Target, a Rieske domain-containing protein from Halomonas: MDIKSFNVNNPANVLITIPSENKRAIMYVNLDSLDIFNDKCKHRGGPIHLCYKDAENVDRCPWHDHKIKNRKKIDYITAVYIPSTGKLKIINNQDSDAPWPIKIIYNNLIEIRSLL

Starting design, a 93-residue minibinder: MSLRELLDKLKAVLREPMENPEPANVNVMATDEEAEEIIRELQEEFMDGPEKVSPTEYRARDAVLRVRREEDEDGRPTYNIILEKLPPSQRPQ

Computed backbone of the complex, before any changes:
């Protein structure tokens, strides 16, 4: 339960949820980087990974349009990614057997946001 | 999870990939002291004669380890470690 293994083609986003701790993280899997951020908006936990840019090019959470200033790193997930094979290993650093479901998101919208 | 438990898991998940000449990307939040231990342990396990060639890079006969450090807004560091086994054609003779 503390390690999950997947095959993912980069670029991809991996949503990691730990309901027992009220935590959600978003991992951005790329060829030469692996970045993991908190996905819960400060106000009511809205999905930061679905943020949009307003007319002033400011990232906003889609639930209540609150500005997302800085993406916070998280300390409860460690990850290893092998780009050549697509192997992804996710280690949950917490001392719990509680479920922590994972969703892998492949879509061109993520690439568009990275370019925009 | 303790640092020792994390290191044991990291080494275990890296053993198969490091049998082949392919890069592995690791992301971990660790203090600077913890990261130094993680880097040392990975070097001991996977690198033959590592030498620091820059602030962000260690090179060995059979592998390269690169480190990128970032801080979050609370000042806690996050480390991206790229560990790459070199193919025989790229190793010193």

The binder's first strand pairs with the target's backbone at Ala79 and Tyr81, while its first helix lies over target Val80, Ile82 and Ile91. Its later strands and a loop meet target Lys72 and Lys73. Every structure and outcome here is computed, and none comes from a measurement. Each mutant is built on and compared with the template, the best design so far.

## Mutant 1

What does P17Y do in the binder's first helix?

Prediction: The replacement is predicted to be neutral and is not kept. Proline touches target Ile82; tyrosine also reaches target Lys87 and Lys89, with no evident gain.

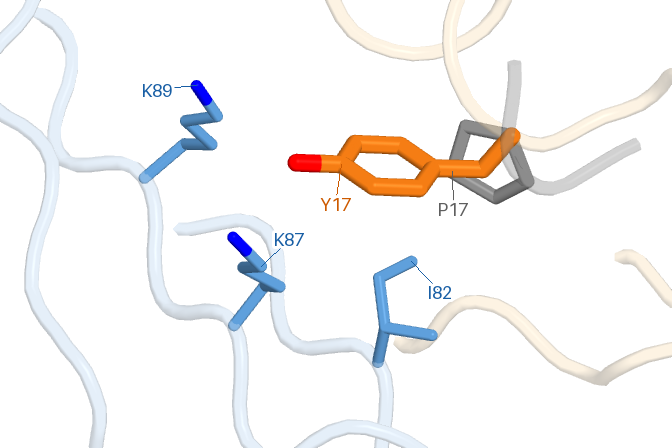
P17Y beside target Ile82, Lys87 and Lys89, with the old side chain gray, the new one orange and target residues blue. Only one of the repeated predictions is pictured each time, with dashes for its possible hydrogen bonds; a bond that most other predictions lack is treated as absent in the text.

## Mutant 2

Does D72N, removing a charge from the fourth strand, matter?

Prediction: Affinity is expected to stay similar, so the template stands. Both side chains rest against target Lys73, suggesting that this contact needs no charge.

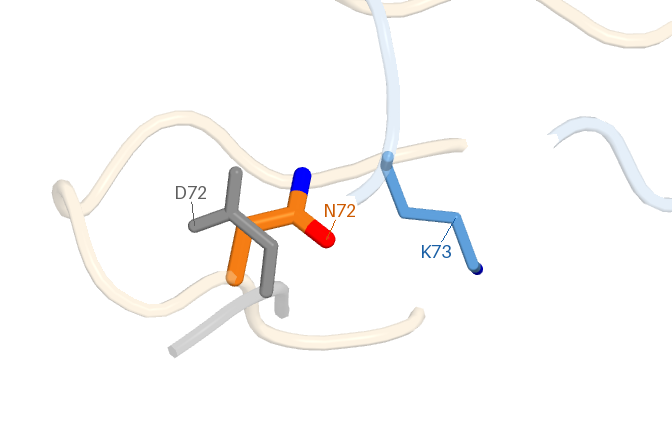
D72N beside target Lys73.

## Mutant 3

How does L6F/L10F/L14A affect the first helix?

Prediction: The mutant is far less likely to bind, by the model, and is dropped. Binder Leu6 had contacted target Thr78 and Ile91, while the other two leucines grazed target Val80. No reliable complex emerges, perhaps because the helix packs differently.

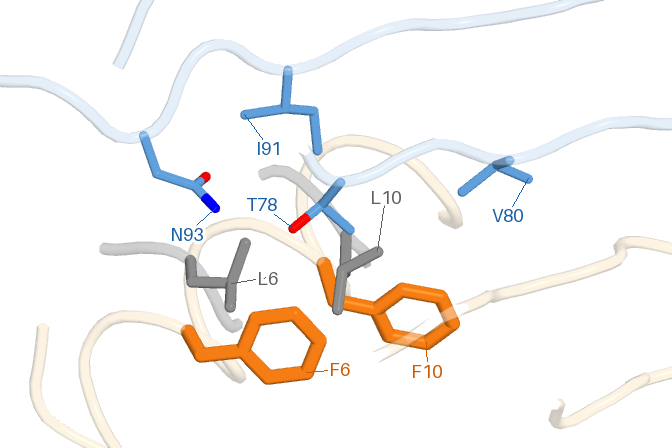
L6F/L10F with target Thr78, Val80, Ile91 and Asn93.

## Mutant 4

What about L14F alone, in the same helix?

Prediction: It is predicted to bind much more weakly and is discarded. Leucine only brushes target Val80, and phenylalanine makes no lasting contact. That small difference hardly explains the result; leucine may support the binder's own fold.

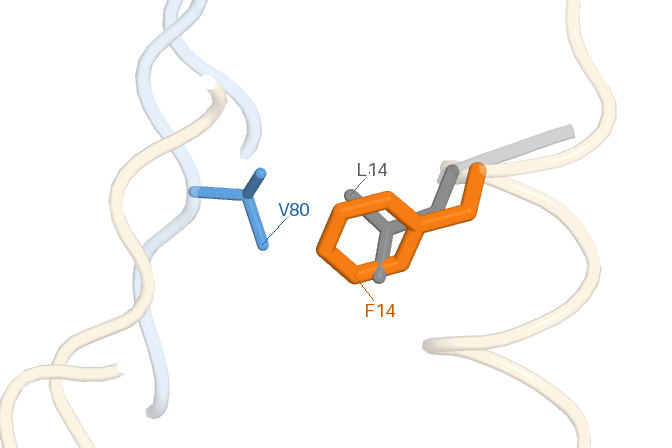
L14F near target Val80.

## Mutant 5

What follows from L6Y/E22V/R68Y, in the first helix, a loop and the fourth strand?

Prediction: The set is expected to reduce affinity sharply and is rejected. Binder Tyr6 trades target Ile91 for Asn93, binder Val22 cannot keep glutamate's hydrogen bond to target Ser84, and binder Tyr68 loses a faint contact with target Ser33. Their effects cannot be separated.

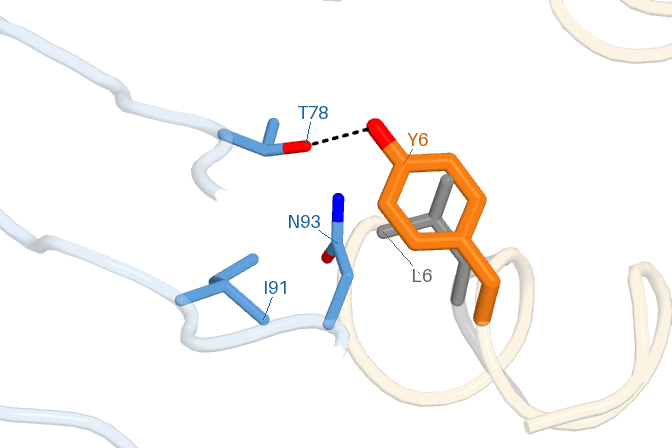
L6Y with target Thr78, Ile91 and Asn93.

## Mutant 6

How does A24E/D72E/E73V fare, in the first strand, fourth strand and following loop?

Prediction: It is predicted to be strongly deleterious and is dropped. The model finds no dependable placement. Valine cannot form binder Glu73's salt bridge to target Lys72 or its hydrogen bond to target Asn70, though either new glutamate could also contribute.

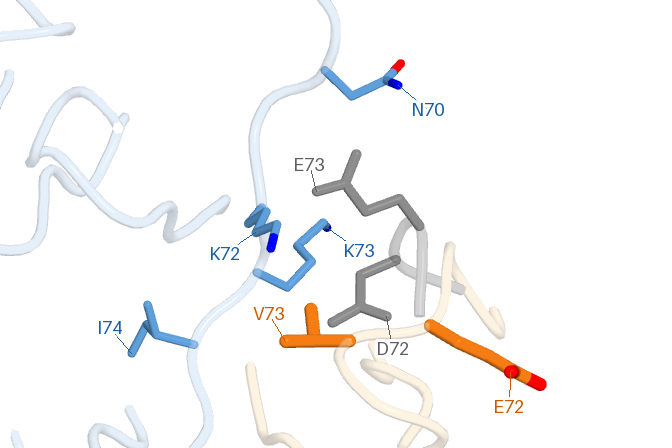
D72E/E73V laid onto the template's pose, with target Asn70, Lys72, Lys73 and Ile74.

## Mutant 7

What does N27Y do in the first strand?

Prediction: The mutant is predicted to bind more tightly and becomes the template. Tyrosine gives up asparagine's hydrogen bond to the target Leu34 backbone but lies across target Leu34, Asp35 and Ile36, keeping the backbone pairing with target Ala79. The ring probably covers this partly hydrophobic patch better. Binder Asn80 now bonds to the target Leu34 backbone, and binder Thr78 to target Lys73.

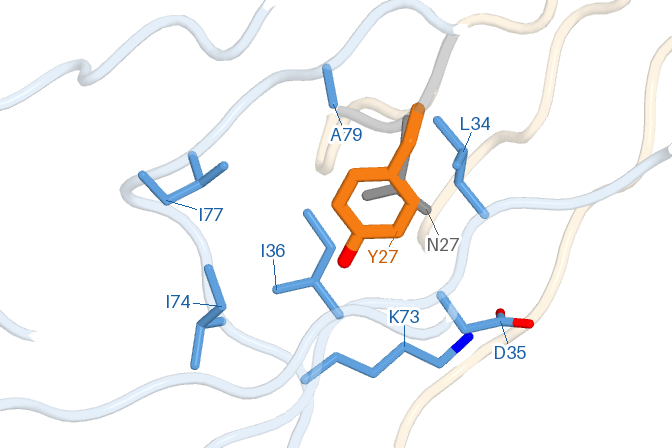
N27Y with target Leu34, Asp35, Ile36 and Ala79.

## Mutant 8

What comes of V13I/V26I/M29T, in the first helix and strand?

Prediction: Little change in affinity is expected, and the template stays. The isoleucines add packing against target Ile91 and Val80. Binder Thr29 exchanges methionine's packing against target Lys73 and Ile74 for a hydrogen bond to the latter's backbone.

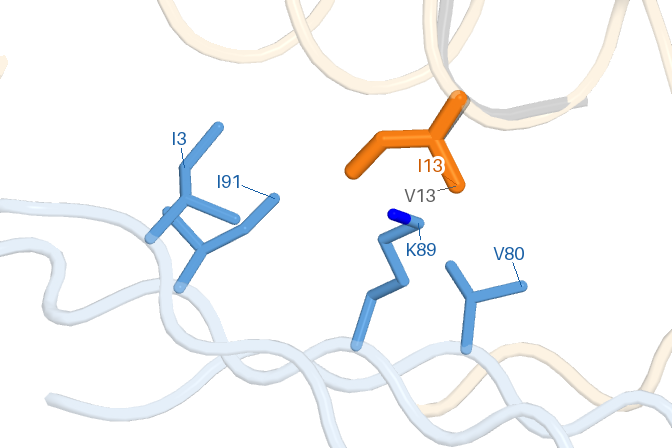
V13I with target Ile3, Val80, Lys89 and Ile91.

## Mutant 9

How about N25V/Q43A/P92L, in the first strand, second helix and tail?

Prediction: The combination is predicted to be neutral and is not adopted. Binder Val25 loses a hydrogen bond to the target Leu31 backbone and gains contact with target Ser33, possibly an even trade. The other positions make no lasting target contact.

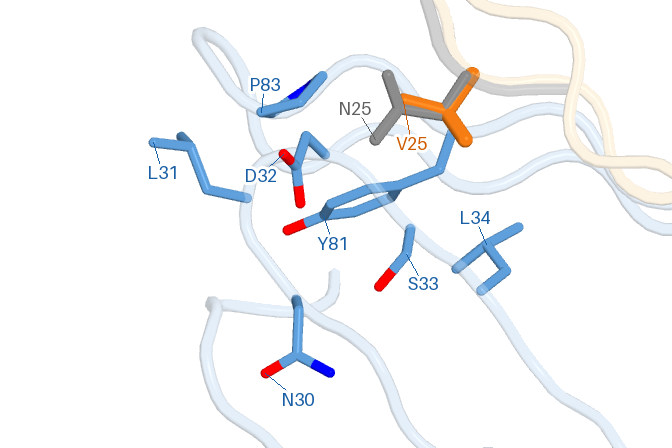
N25V with target Leu31, Asp32, Ser33, Tyr81 and Pro83.

## Mutant 10

What does L10T/L14Y/P23V do to the first helix and following loop?

Prediction: Binding is predicted to be much weaker, so the mutant is discarded. Binder Val23 settles against target Pro83, but both helix positions lose their light contacts, and binder Pro17 leaves target Ile82. The helix may have shifted.

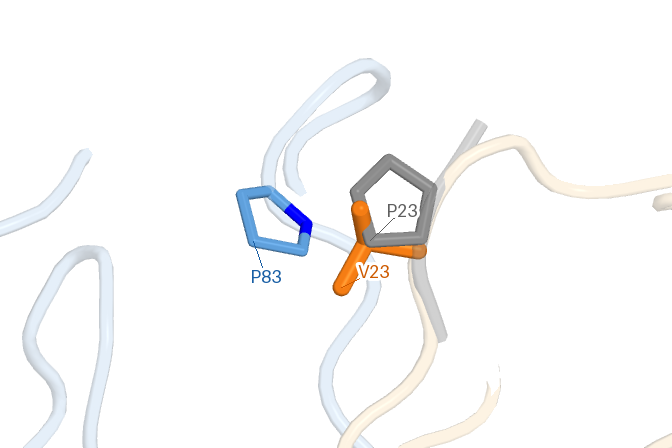
P23V beside target Pro83.

## Mutant 11

Does E70D, shortening a fourth-strand acid, make a difference?

Prediction: It is about as likely to bind, by the model, and is not kept. Aspartate remains near the like-charged target Asp35 and loses the salt bridge to target Lys73, which therefore seems dispensable.

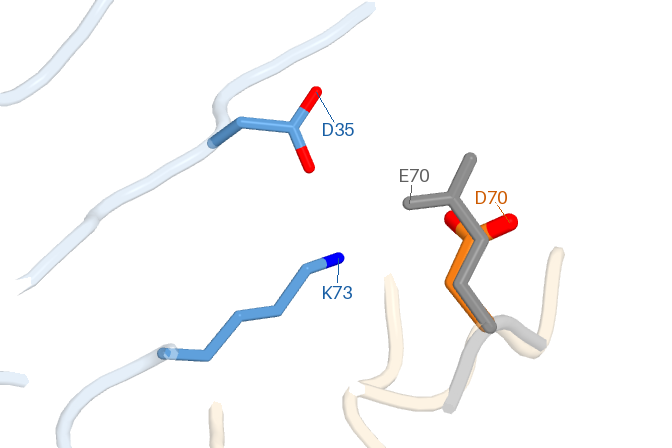
E70D with target Asp35 and Lys73.

## Mutant 12

What follows from E5Y/L14G/N80F, in the first helix and fifth strand?

Prediction: A large loss of affinity is expected, and the template stands. Binder Tyr5 gains target Met1, while binder Phe80 swaps the hydrogen bond to target Leu34 for packing against target Asp32 and Ser33. Glycine loses leucine's touch on target Val80 and may destabilize the helix.

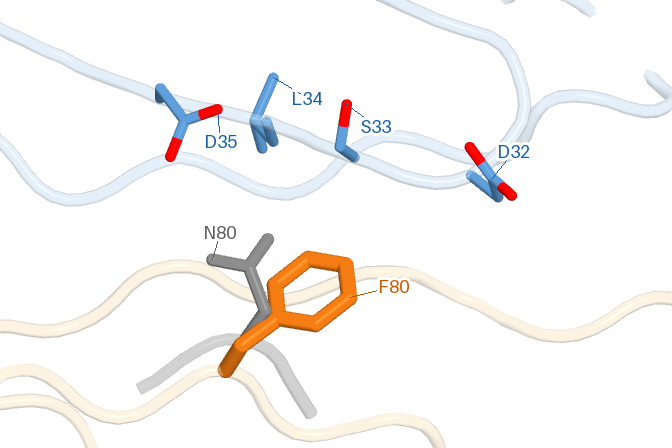
N80F with target Asp32, Ser33, Leu34 and Asp35.

## Mutant 13

How does V13I/P23E/N80W fare, in the first helix, a loop and the fifth strand?

Prediction: It is predicted to be neutral and is set aside. Binder Ile13 again reaches target Ile91, and position 23 stays peripheral. Tryptophan, unlike phenylalanine, can donate a hydrogen bond and preserves the one to the target Leu34 backbone.

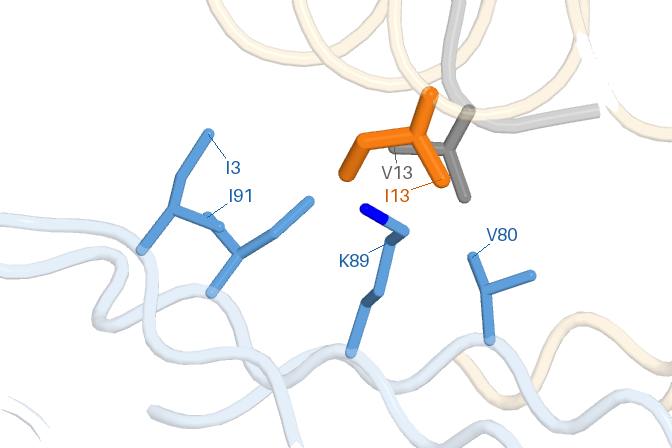
V13I with target Ile3, Val80, Lys89 and Ile91.

## Mutant 14

What about L6A/E70A/D74E, in the first helix, fourth strand and following loop?

Prediction: The mutant is predicted to bind more weakly and is dropped. Binder Ala6 no longer reaches target Thr78, and salt bridges to target Lys73 and Lys72 disappear. Mutant 11 tolerates losing the Lys73 bridge, so the other losses may matter more.

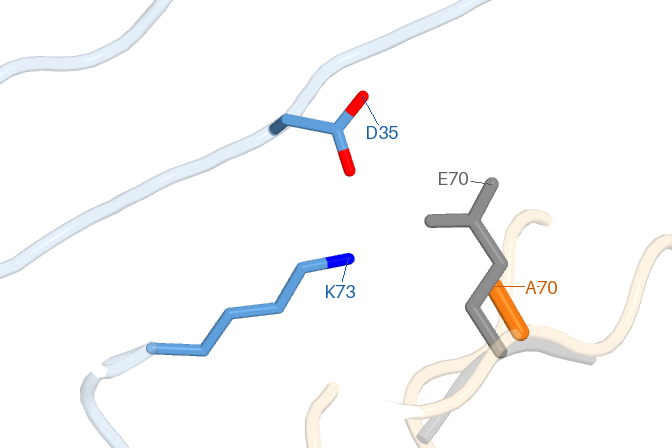
E70A with target Asp35 and Lys73.

## Mutant 15

What does M1V/K9F/N80V do, at the N-terminus, first helix and fifth strand?

Prediction: It is predicted to be strongly deleterious and is rejected. Binder Val1 and Phe9 both gain target Met1, and Phe9 also reaches target Lys89. Binder Val80 cannot make asparagine's hydrogen bond to target Leu34, one possible cause among several.

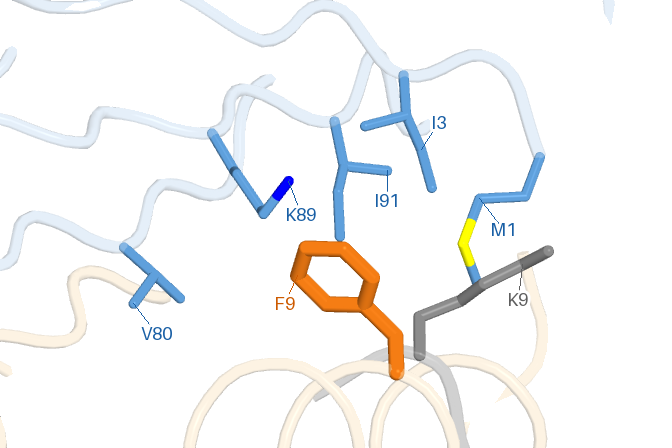
K9F with target Met1, Ile3, Lys89 and Ile91.

## Mutant 16

How does the first helix respond to L14D?

Prediction: The replacement is expected to reduce affinity greatly and is discarded. Aspartate loses the slight contact with target Val80. Since phenylalanine also fares poorly here, leucine's shape as well as its hydrophobicity probably matters.

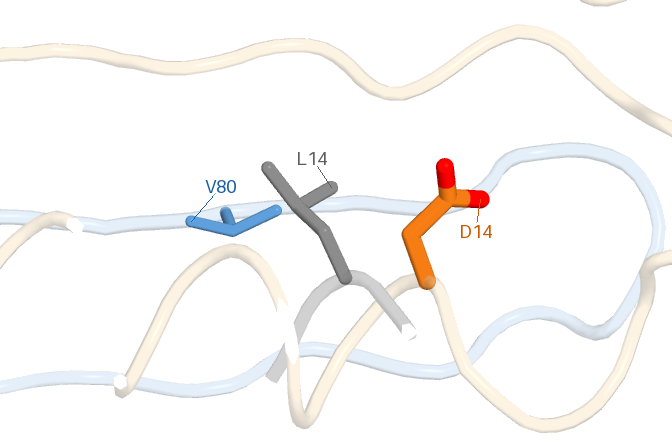
L14D near target Val80.

## Mutant 17

What comes of L6I/L14V/R76K, in the first helix and fifth strand?

Prediction: The mutant is less likely to bind, by the model, and is not kept. Binder Val14 packs against target Val80, but binder Ile6 moves from target Thr78 to Asn93. Lysine also loses arginine's hydrogen bond to the target Lys73 backbone.

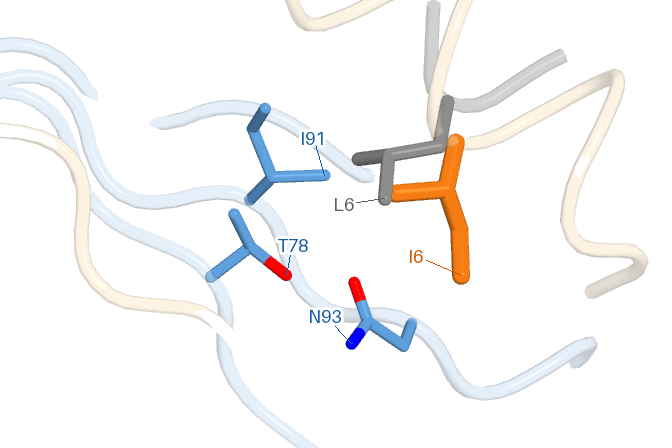
L6I with target Thr78, Ile91 and Asn93.

## Mutant 18

What follows from N25V/M29T/Q43A, in the first strand and second helix?

Prediction: The set is expected to enhance affinity and becomes the template. Binder Val25 again gains target Ser33, binder Thr29 bonds to the target Ile74 backbone, and binder Ala43 makes no lasting contact. Valine and threonine both suit strands and may work together, but each replacement also appears in a neutral mutant, so none earns the credit alone.

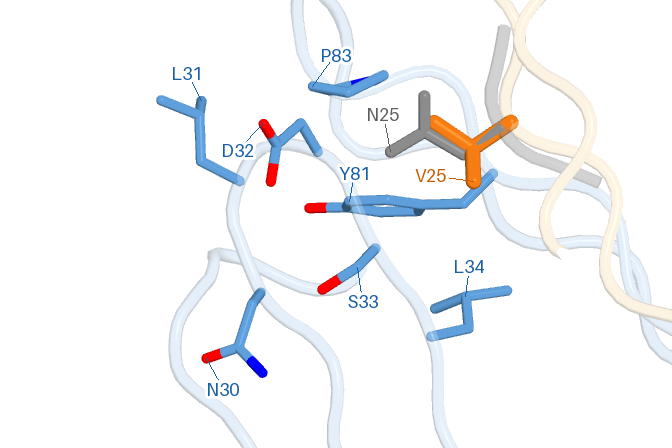
N25V with target Leu31, Asp32, Ser33, Tyr81 and Pro83.

## Mutant 19

What does V26I/E70D/P77I do in the first, fourth and fifth strands?

Prediction: Affinity is predicted to remain similar, and the template stays. Binder Ile26 packs more closely against target Val80, binder Asp70 loses the bridge to target Lys73, and position 77 still has no lasting target contact.

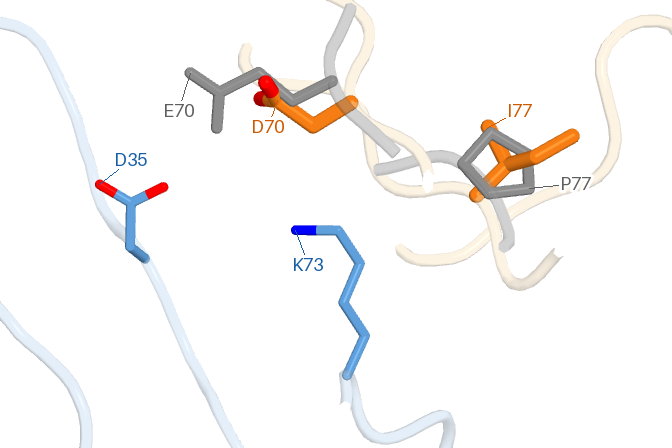
E70D/P77I with target Asp35 and Lys73.

## What the target wants

The best design is mutant 18, carrying N25V/N27Y/M29T/Q43A: MSLRELLDKLKAVLREPMENPEPAVVYVTATDEEAEEIIRELAEEFMDGPEKVSPTEYRARDAVLRVRREEDEDGRPTYNIILEKLPPSQRPQ

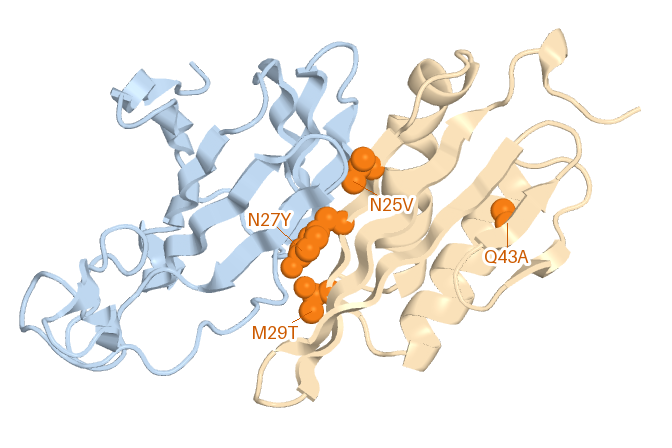
The final complex, with the target pale blue, the binder pale orange and the changed side chains as orange spheres.

The predictions favor a binder strand paired with target Ala79 and Tyr81, with tyrosine at position 27 covering target Leu34 to Ile36. This is the only replacement predicted to help on its own. Valine at 25 and threonine at 29 are favored as part of a set.

In the binder's first helix, the predictions favor keeping Leu14 despite its slight target contact and, less certainly, Leu6 and Leu10. Valine or isoleucine at 13 suits target Val80. A hydrogen-bond donor at binder position 80 appears to suit the target Leu34 backbone, and binder Glu73, Asp74 and Arg76 seem worth keeping beside the target's lysine-rich loop, although that evidence comes from combined replacements.

Avoid replacing the helix leucines or stripping several polar contacts at once. Extra packing alone, as at binder positions 13, 17 and 26, brings no predicted gain.